Engineer: The target is an acetyltransferase from a Flavobacteriales bacterium, possibly just one domain of it.

Target: MICKIYRNIFKIKDKFLSNIRILHLKMKYPNIEIIGTTYIARNCEIVCVDGGKMILKNAHINYGSFVFCANGAELIIDSAYIGMNSVVVALEKIHIKPNCEIAEMVVIRDQDHQHNLSGIPIKEQGFNSNPIIINENVWIGAKATILKGVEITANSVVGANAVVTKSIIKPSVVAGTPAKEIIKKIK

Starting nanobody, numbered sequentially: EVQLQASGGGLVQPGGSLRLSCAASGITVSRNLMSWYRQAPGKQREVVATITPAGITFYQDSVEGRFTISRDMAKNTVYLQMNSLKPEDTAVYFCNAETARGGAASYWGQGTQVTVSS

Here is the predicted structure of the unmutated complex.
């Protein structure tokens, strides 16, 4: 009884602190739109600069996550759970659609450094980007990496530690580095 | 504390059927990624069937059409109905849960032995 009451008070405190963080972000970053029942846990770094636009709609962004949008990019997280210490960095476009479960320490980046110019150091070659789209009801396991240009079909499963280098065009379970289909939906 | 209790294994003849059960406590089977794995002697553990929180099911090619994963929300239990069993289905079968929101990413039940022999 007492533990249940204490947990309820703690939830109210957490929600209140999240609302303060949301207010702070709106004042600090005018291009962040935060809609609905969005929750932002403590120790998150959420940044929208350099012409970026970020929409957090009914999103749950858990402890320690880094969510970054710049370079005129669009970043949309819609009705999705982002696990602890995850990284979402958009320099062009990332759209995470409703009901996605993204576990802890996941990396979603729509860019990488250029490395195809001989004789020039990688850090001086700039970035290549391509959009990422994560469709409805996708499960992304802990420590997975989603690379630029990947679209993931709805209802798919990305196994823990997977590195997704190519789009997933049918609902499937993928795993490994690079990620490959390991089981398929029965048609 | 999360516990996954797998049961229902046994010895059957080829062509027979078994239903495995995985009773869960400490997690809700409808909110987590639930899978059955199997491991034959000398082989790596492999996923056999998976059911997502949305109820979407996936099967290994070798069991497609013969095995069915399902859930009973009221009993917080996941099942694997295994029909048309073959000797190559002989293995220890494990229940697995993956979470997105907990401290541990994955939980394993104890295995239950399935033996298919004539």
């Amino acid at each position: 009884m007492i533990c249940k009451i204490y947990r309820n008070i703690f939830k109210i405190k957490d929600k209140f602190l999240s609302n303060i963080r949301i207010l702070h972000l709106k004042m600090k970053y005018p291009n962040i739109e935060i809609i609905g029942t969005t929750y932002i846990a403590r120790n998150c770094e959420i940044v929208c600069v350099d012409g970026g636009k970020m929409i957090l709609k009914n999103a749950h962004i858990n402890y320690g996550s880094f969510v970054f949008c710049a370079n005129g990019a669009e970043l949309i997280i819609d009705s999705a759970y982002i696990g602890m210490n995850s990284v979402v960095v958009a320099l062009e476009k990332i759209h995470i659609k409703p009901n996605c479960e993204i576990a802890e320490m996941v990396v979603i980046r729509d860019q990488d450094h250029q490395h195809n110019l001989s004789g020039i150091p990688i850090k001086e070659q700039g970035f290549n980007s391509n959009p990422i789209i994560i469709n409805e009801n996708v499960w992304i396991g802990a420590k997975a990496t989603i690379l630029k240009g990947v679209e993931i079909t709805a209802n798919s499963v990305v196994g823990a530690n997977a590195v997704v280098t190519k789009s997933i065009i049918k609902p499937s379970v993928v795993a490994g580095t690079p990620a490959k289909e390991i089981i398929k939906k029965i048609k | 504390e999360v516990q996954l209790q797998a049961s229902g294994g046994g010895l059957v003849q080829p062509g027979g059927s078994l239903r495995l059960s995985c009773a869960a406590s400490g997690i809700t089977v409808s909110r987590n990624l639930m899978s059955w794995y199997r491991q034959a002697p000398g082989k790596q553990r492999e996923v056999v069937a998976t059911i997502t929180p949305a109820g979407i099911t996936f099967y290994q090619d070798s069991v497609e059409g013969r095995f069915t994963i399902s859930r009973d929300m009221a009993k917080n239990t996941v099942y694997l109905q295994m029909n048309s069993l073959k000797p190559e289905d002989t293995a220890v079968y494990f229940c697995n849960a993956e979470t997105a929101r907990g401290g541990a990413a994955s939980y394993w039940g104890q295995g239950t032995q399935v033996t298919v022999s004539s």

Analyst: Every complex here is modeled and every binding outcome predicted, with nothing measured.

Engineer: Weaker or stronger: the binder with I56H and R101W?

Analyst: Much weaker, by prediction. In the parent, I56 in CDR2 rests against target N155 and K185, while R101 in CDR3 lies on target Y81 and forms a salt bridge with target E101. Tryptophan cannot supply that charge, but the variant has no reliable pose to show which mutation matters.

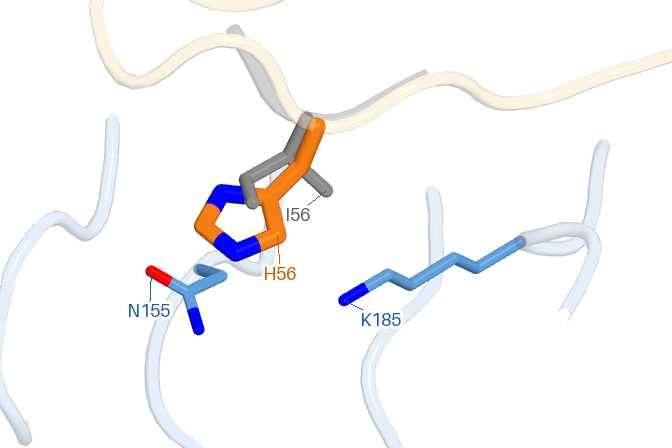
I56H beside target N155 and K185, with the old side chain gray, the new one orange and target residues blue. Only one of the repeated predictions is pictured each time, with dashes for its possible hydrogen bonds; some don't hold up in repeat predictions, and the text doesn't count them.

Engineer: Do L33F and F58Y undermine what the parent does well?

Analyst: Yes, predicted binding falls sharply. L33 in CDR1 sits on target W139 and V157, and F58 in CDR2 covers target P171, S172, V173 and I183 through K185. Extra bulk or a hydroxyl may fit these largely nonpolar surfaces poorly, though no dependable pose emerges.

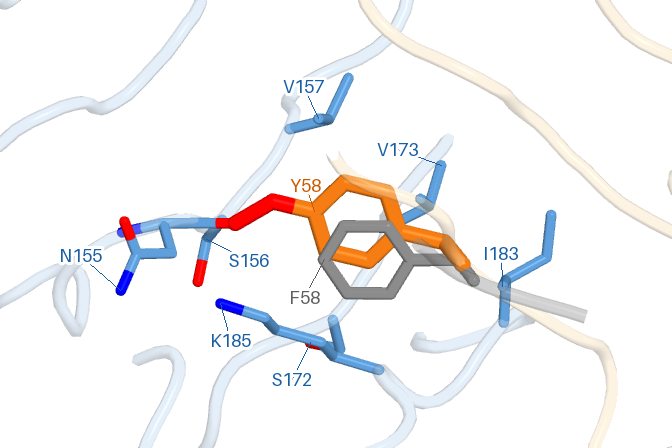
F58Y with target N155, V157, V173 and I183.

Engineer: What happens to binding with T99S and R101K?

Analyst: It likely goes down. Binder residue 99 only grazes the target either way. K101 still lies on target Y81 but loses the salt bridge, suggesting that positive charge needs arginine's reach and shape here.

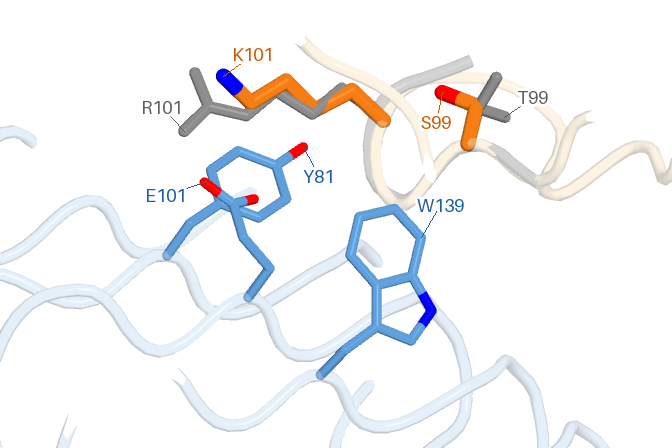
R101K and T99S with target Y81, E101 and W139.

Engineer: Is T52Q with I56V weaker or stronger?

Analyst: Stronger in the model, so this becomes the parent. In CDR2, T52 only brushes target V157, whereas the longer glutamine hydrogen-bonds to the backbone of target N137. V56 keeps isoleucine's contacts. The new bond plausibly helps, though neither mutation is tried alone.

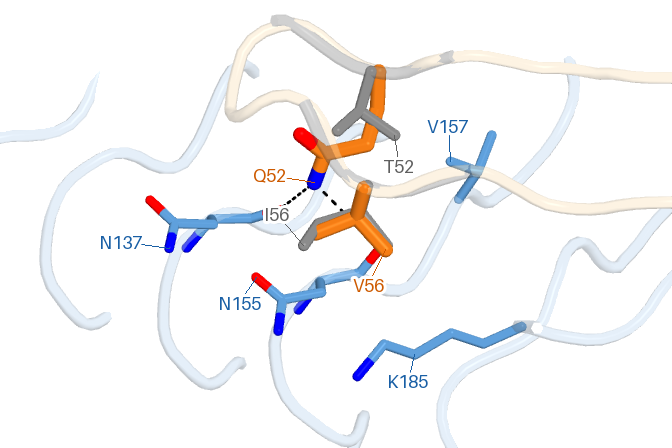
I56V and T52Q with target N137, N155, V157 and K185.

Engineer: Do P53H and F58L undermine that parent?

Analyst: Yes, binding is predicted to weaken. Binder P53 rests on target W139. Histidine keeps that contact, adds target E101 and N137, and bonds to the target's N99 backbone. L58 retains phenylalanine's partners, and binder A104 gains a backbone bond to target E104. These contacts don't explain the decline.

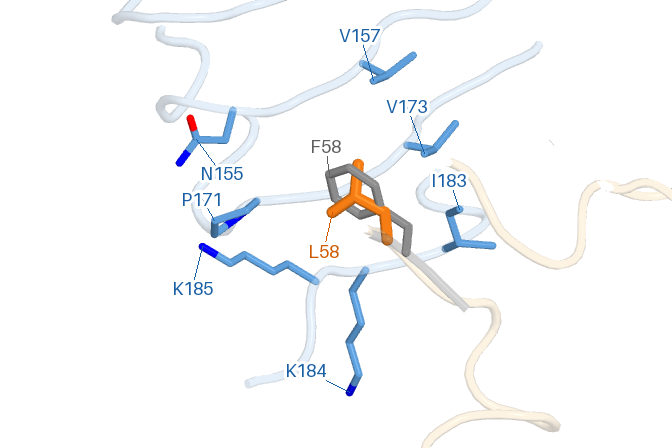
F58L with target V157, P171, V173 and I183.

Engineer: How does binding change with N32D and T57W?

Analyst: It likely drops steeply, and the pose is uncertain. In the parent, N32 skims target W139, and T57 skims target K185 and I186. A new charge or a large ring might be hard to accommodate at these margins.

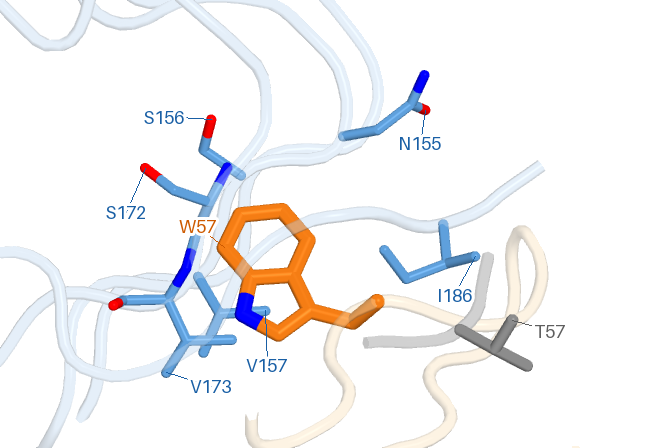
T57W laid onto the parent's pose, near target S172, V173 and I186.

Engineer: Weaker or stronger with T99Q and R101G?

Analyst: Far weaker, as modeled. Binder Q99 remains peripheral. Glycine gives up arginine's salt bridge and its packing on target Y81. The backbone of G101 bonds to target E101, and binder A100 now touches that glutamate, but apparently neither compensates.

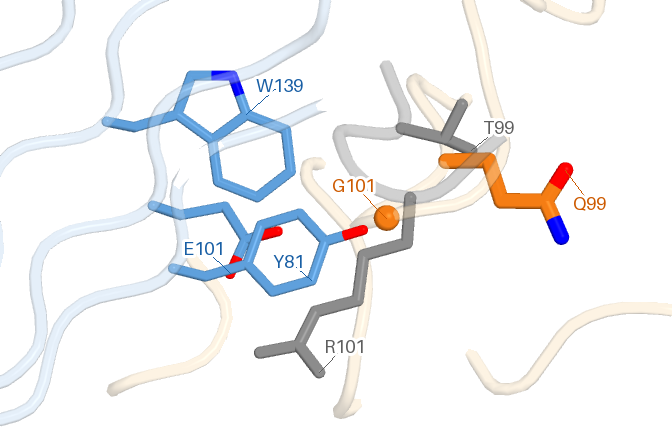
R101G and T99Q with target Y81, E101 and W139.

Engineer: Does the trial of P53M and R101E undermine the parent?

Analyst: Yes, severely, according to the prediction. Methionine replaces the rigid proline against target W139, and the binder's new glutamate would face target E101. Repulsion is plausible, but there is no trustworthy pose to check.

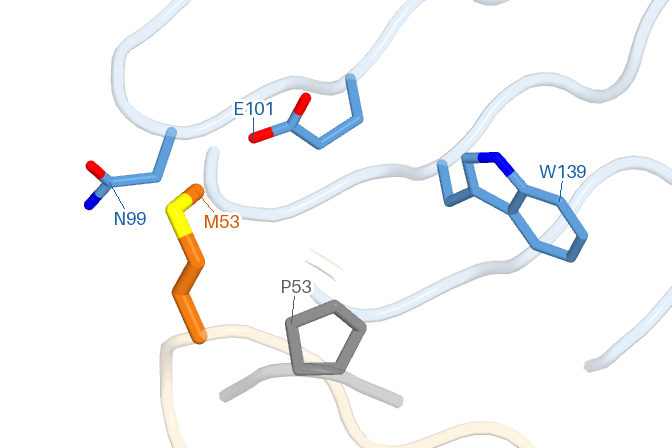
P53M with target N99, E101 and W139.

Engineer: What becomes of binding with R31H and F58L?

Analyst: It likely falls a long way. H31 loses arginine's faint touch on target W139. L58 holds only target P171, S172 and V173. Binder Q52 and Y59 lose their bonds to the target's backbone, and V56 leaves target K185, although binder A104 bonds to target E104. Both F58L variants fare worse, so the aromatic ring may help seat CDR2.

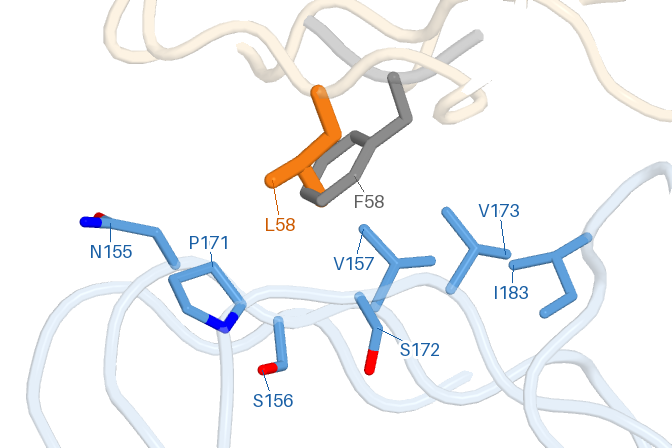
F58L with target V157, P171, S172, V173 and I183.

Engineer: Do L33W and T57Y make it weaker or stronger?

Analyst: Much weaker is the prediction, with no convincing pose. Large rings replace both the leucine on target W139 and V157 and the threonine near target I186. Crowding would fit the earlier aromatic substitutions at both positions.

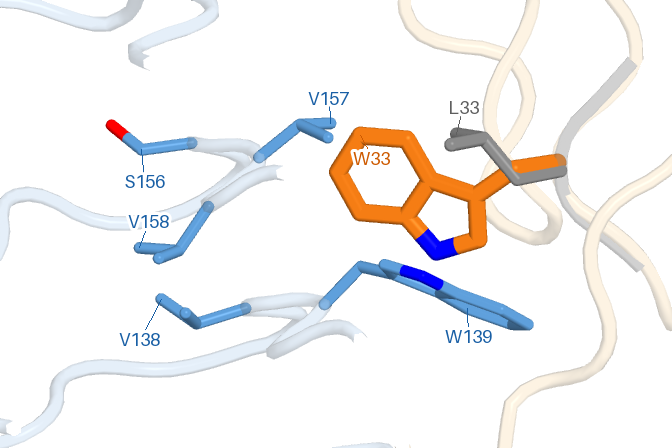
L33W laid onto the parent's pose, among target V138, W139, V157 and V158.

Engineer: Do Y59R and R101H undermine the parent's hold?

Analyst: Yes, the modeled binding is weaker. R59 preserves tyrosine's backbone bond to target K184 and its contact with target I186. H101 stays on target Y81, and binder A100 gains a backbone bond there. But the salt bridge to target E101 becomes a hydrogen bond, probably a poorer substitute.

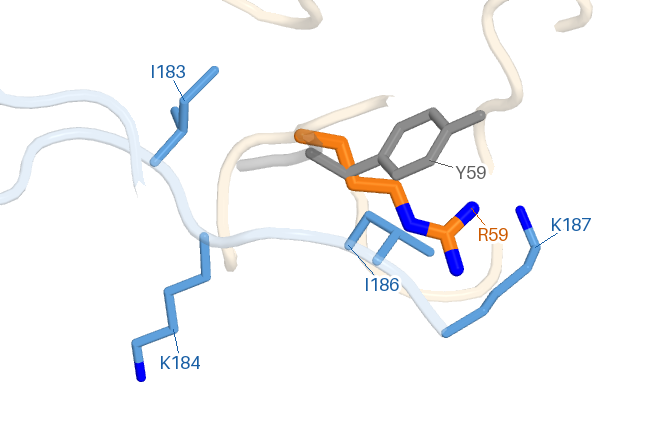
Y59R with target I183, K184, I186 and K187.

Engineer: What happens to binding with T57A and G103R?

Analyst: It likely goes up, and both mutations carry forward. A57 remains barely in contact. R103 in CDR3 lightly touches target M84 and E104, without a salt bridge. Binder G102 gains a backbone bond to target Y81, and binder A104 settles against target E104, so a better-seated loop may be responsible.

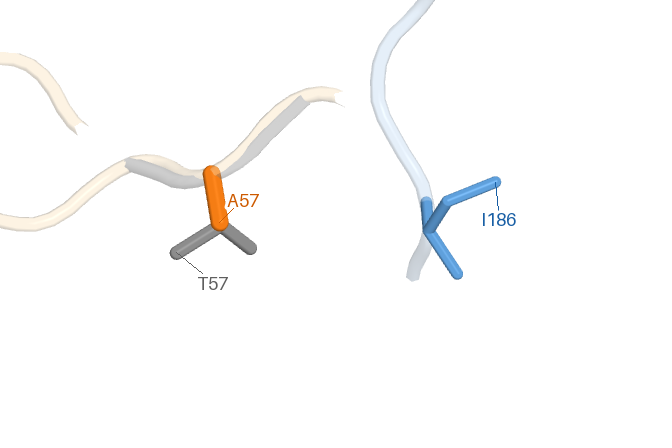
T57A beside target I186.

Engineer: Weaker or stronger with G102P and A104S?

Analyst: Predicted stronger, making this the parent. P102 gives up glycine's bond to target Y81 and only brushes target N62, Y81 and M84, but may stiffen CDR3. Where alanine simply touched target E104, serine bonds to it through both backbone and hydroxyl. Binder A100 also gains contact with target E101.

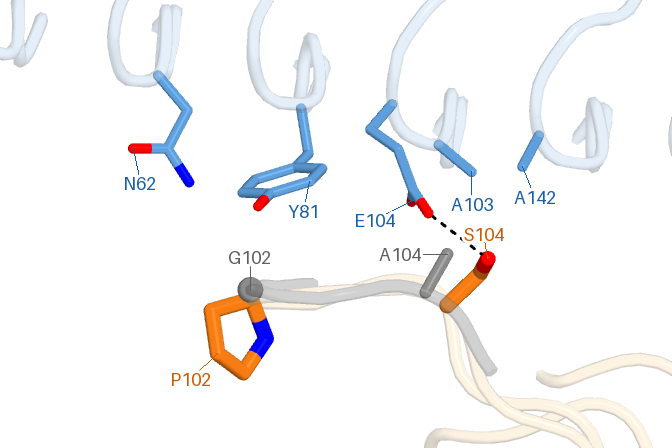
A104S and G102P with target N62, Y81 and E104.

Engineer: Do L33I and S104Y undermine it?

Analyst: Yes, the predicted loss is large. I33 keeps leucine's partners, though its branching differs. Y104 retains the backbone bond and reaches target A142 and A160, but loses the side-chain bond to target E104. That loss or the added bulk could contribute.

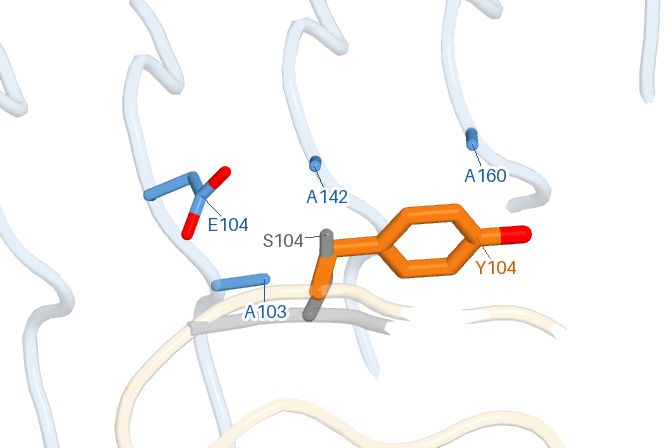
S104Y with target E104, A142 and A160.

Engineer: Where does binding go with R101G and P102H?

Analyst: It likely goes far down. H102 is as peripheral as proline. G101 makes a backbone bond to target Y81, but arginine's packing and salt bridge vanish, as does the bond from binder S104's hydroxyl to target E104. The two glutamate contacts may depend on one loop shape.

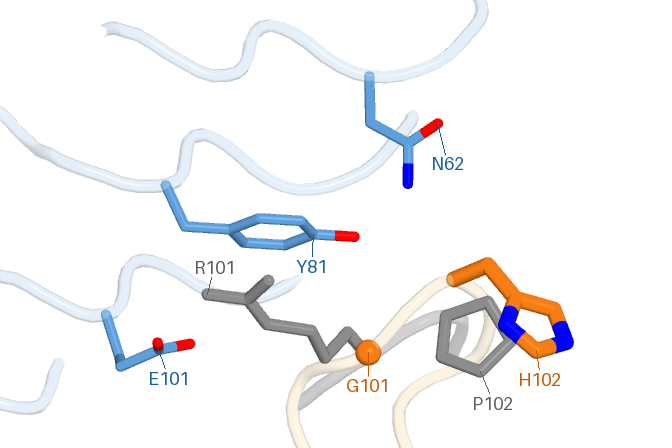
R101G and P102H with target N62, Y81 and E101.

Engineer: Which design is best overall?

Analyst: The one carrying T52Q, I56V, T57A, G102P, G103R and A104S. It has a confidently modeled interface and is predicted to bind far better than the start.

Its sequence: EVQLQASGGGLVQPGGSLRLSCAASGITVSRNLMSWYRQAPGKQREVVATIQPAGVAFYQDSVEGRFTISRDMAKNTVYLQMNSLKPEDTAVYFCNAETARPRSASYWGQGTQVTVSS

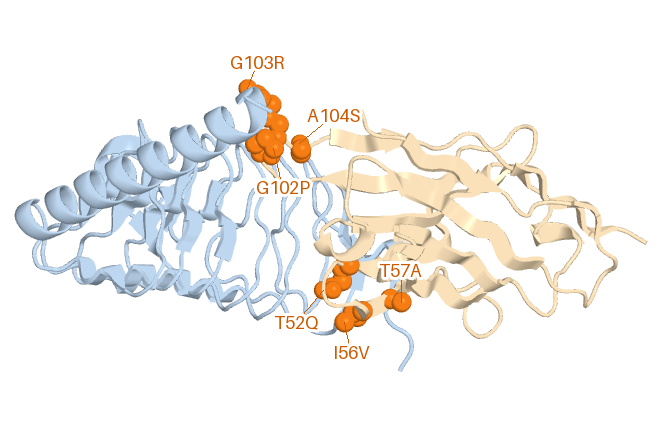
The final complex, with the target pale blue, the binder pale orange and the changed side chains as orange spheres.

Engineer: What does this target want from a binder?

Analyst: The predictions favor nonpolar packing supported by well-placed polar contacts. Binder L33, P53 and A100 gather around target W139, while F58 covers the patch around target V173 and I183. Q52 reaches the target's backbone at N137 and N155. Y59 pairs backbones with target K184, which also forms a salt bridge with framework D61.

In CDR3, they favor arginine at 101 for target Y81 and E101, and a small hydrogen-bond donor at 104 for target E104, with P102 and R103 between them. They disfavor replacing binder R101 or F58, and putting large rings at binder positions 33, 57 or 104. Every trial pairs two mutations, so these single-position preferences remain inferences.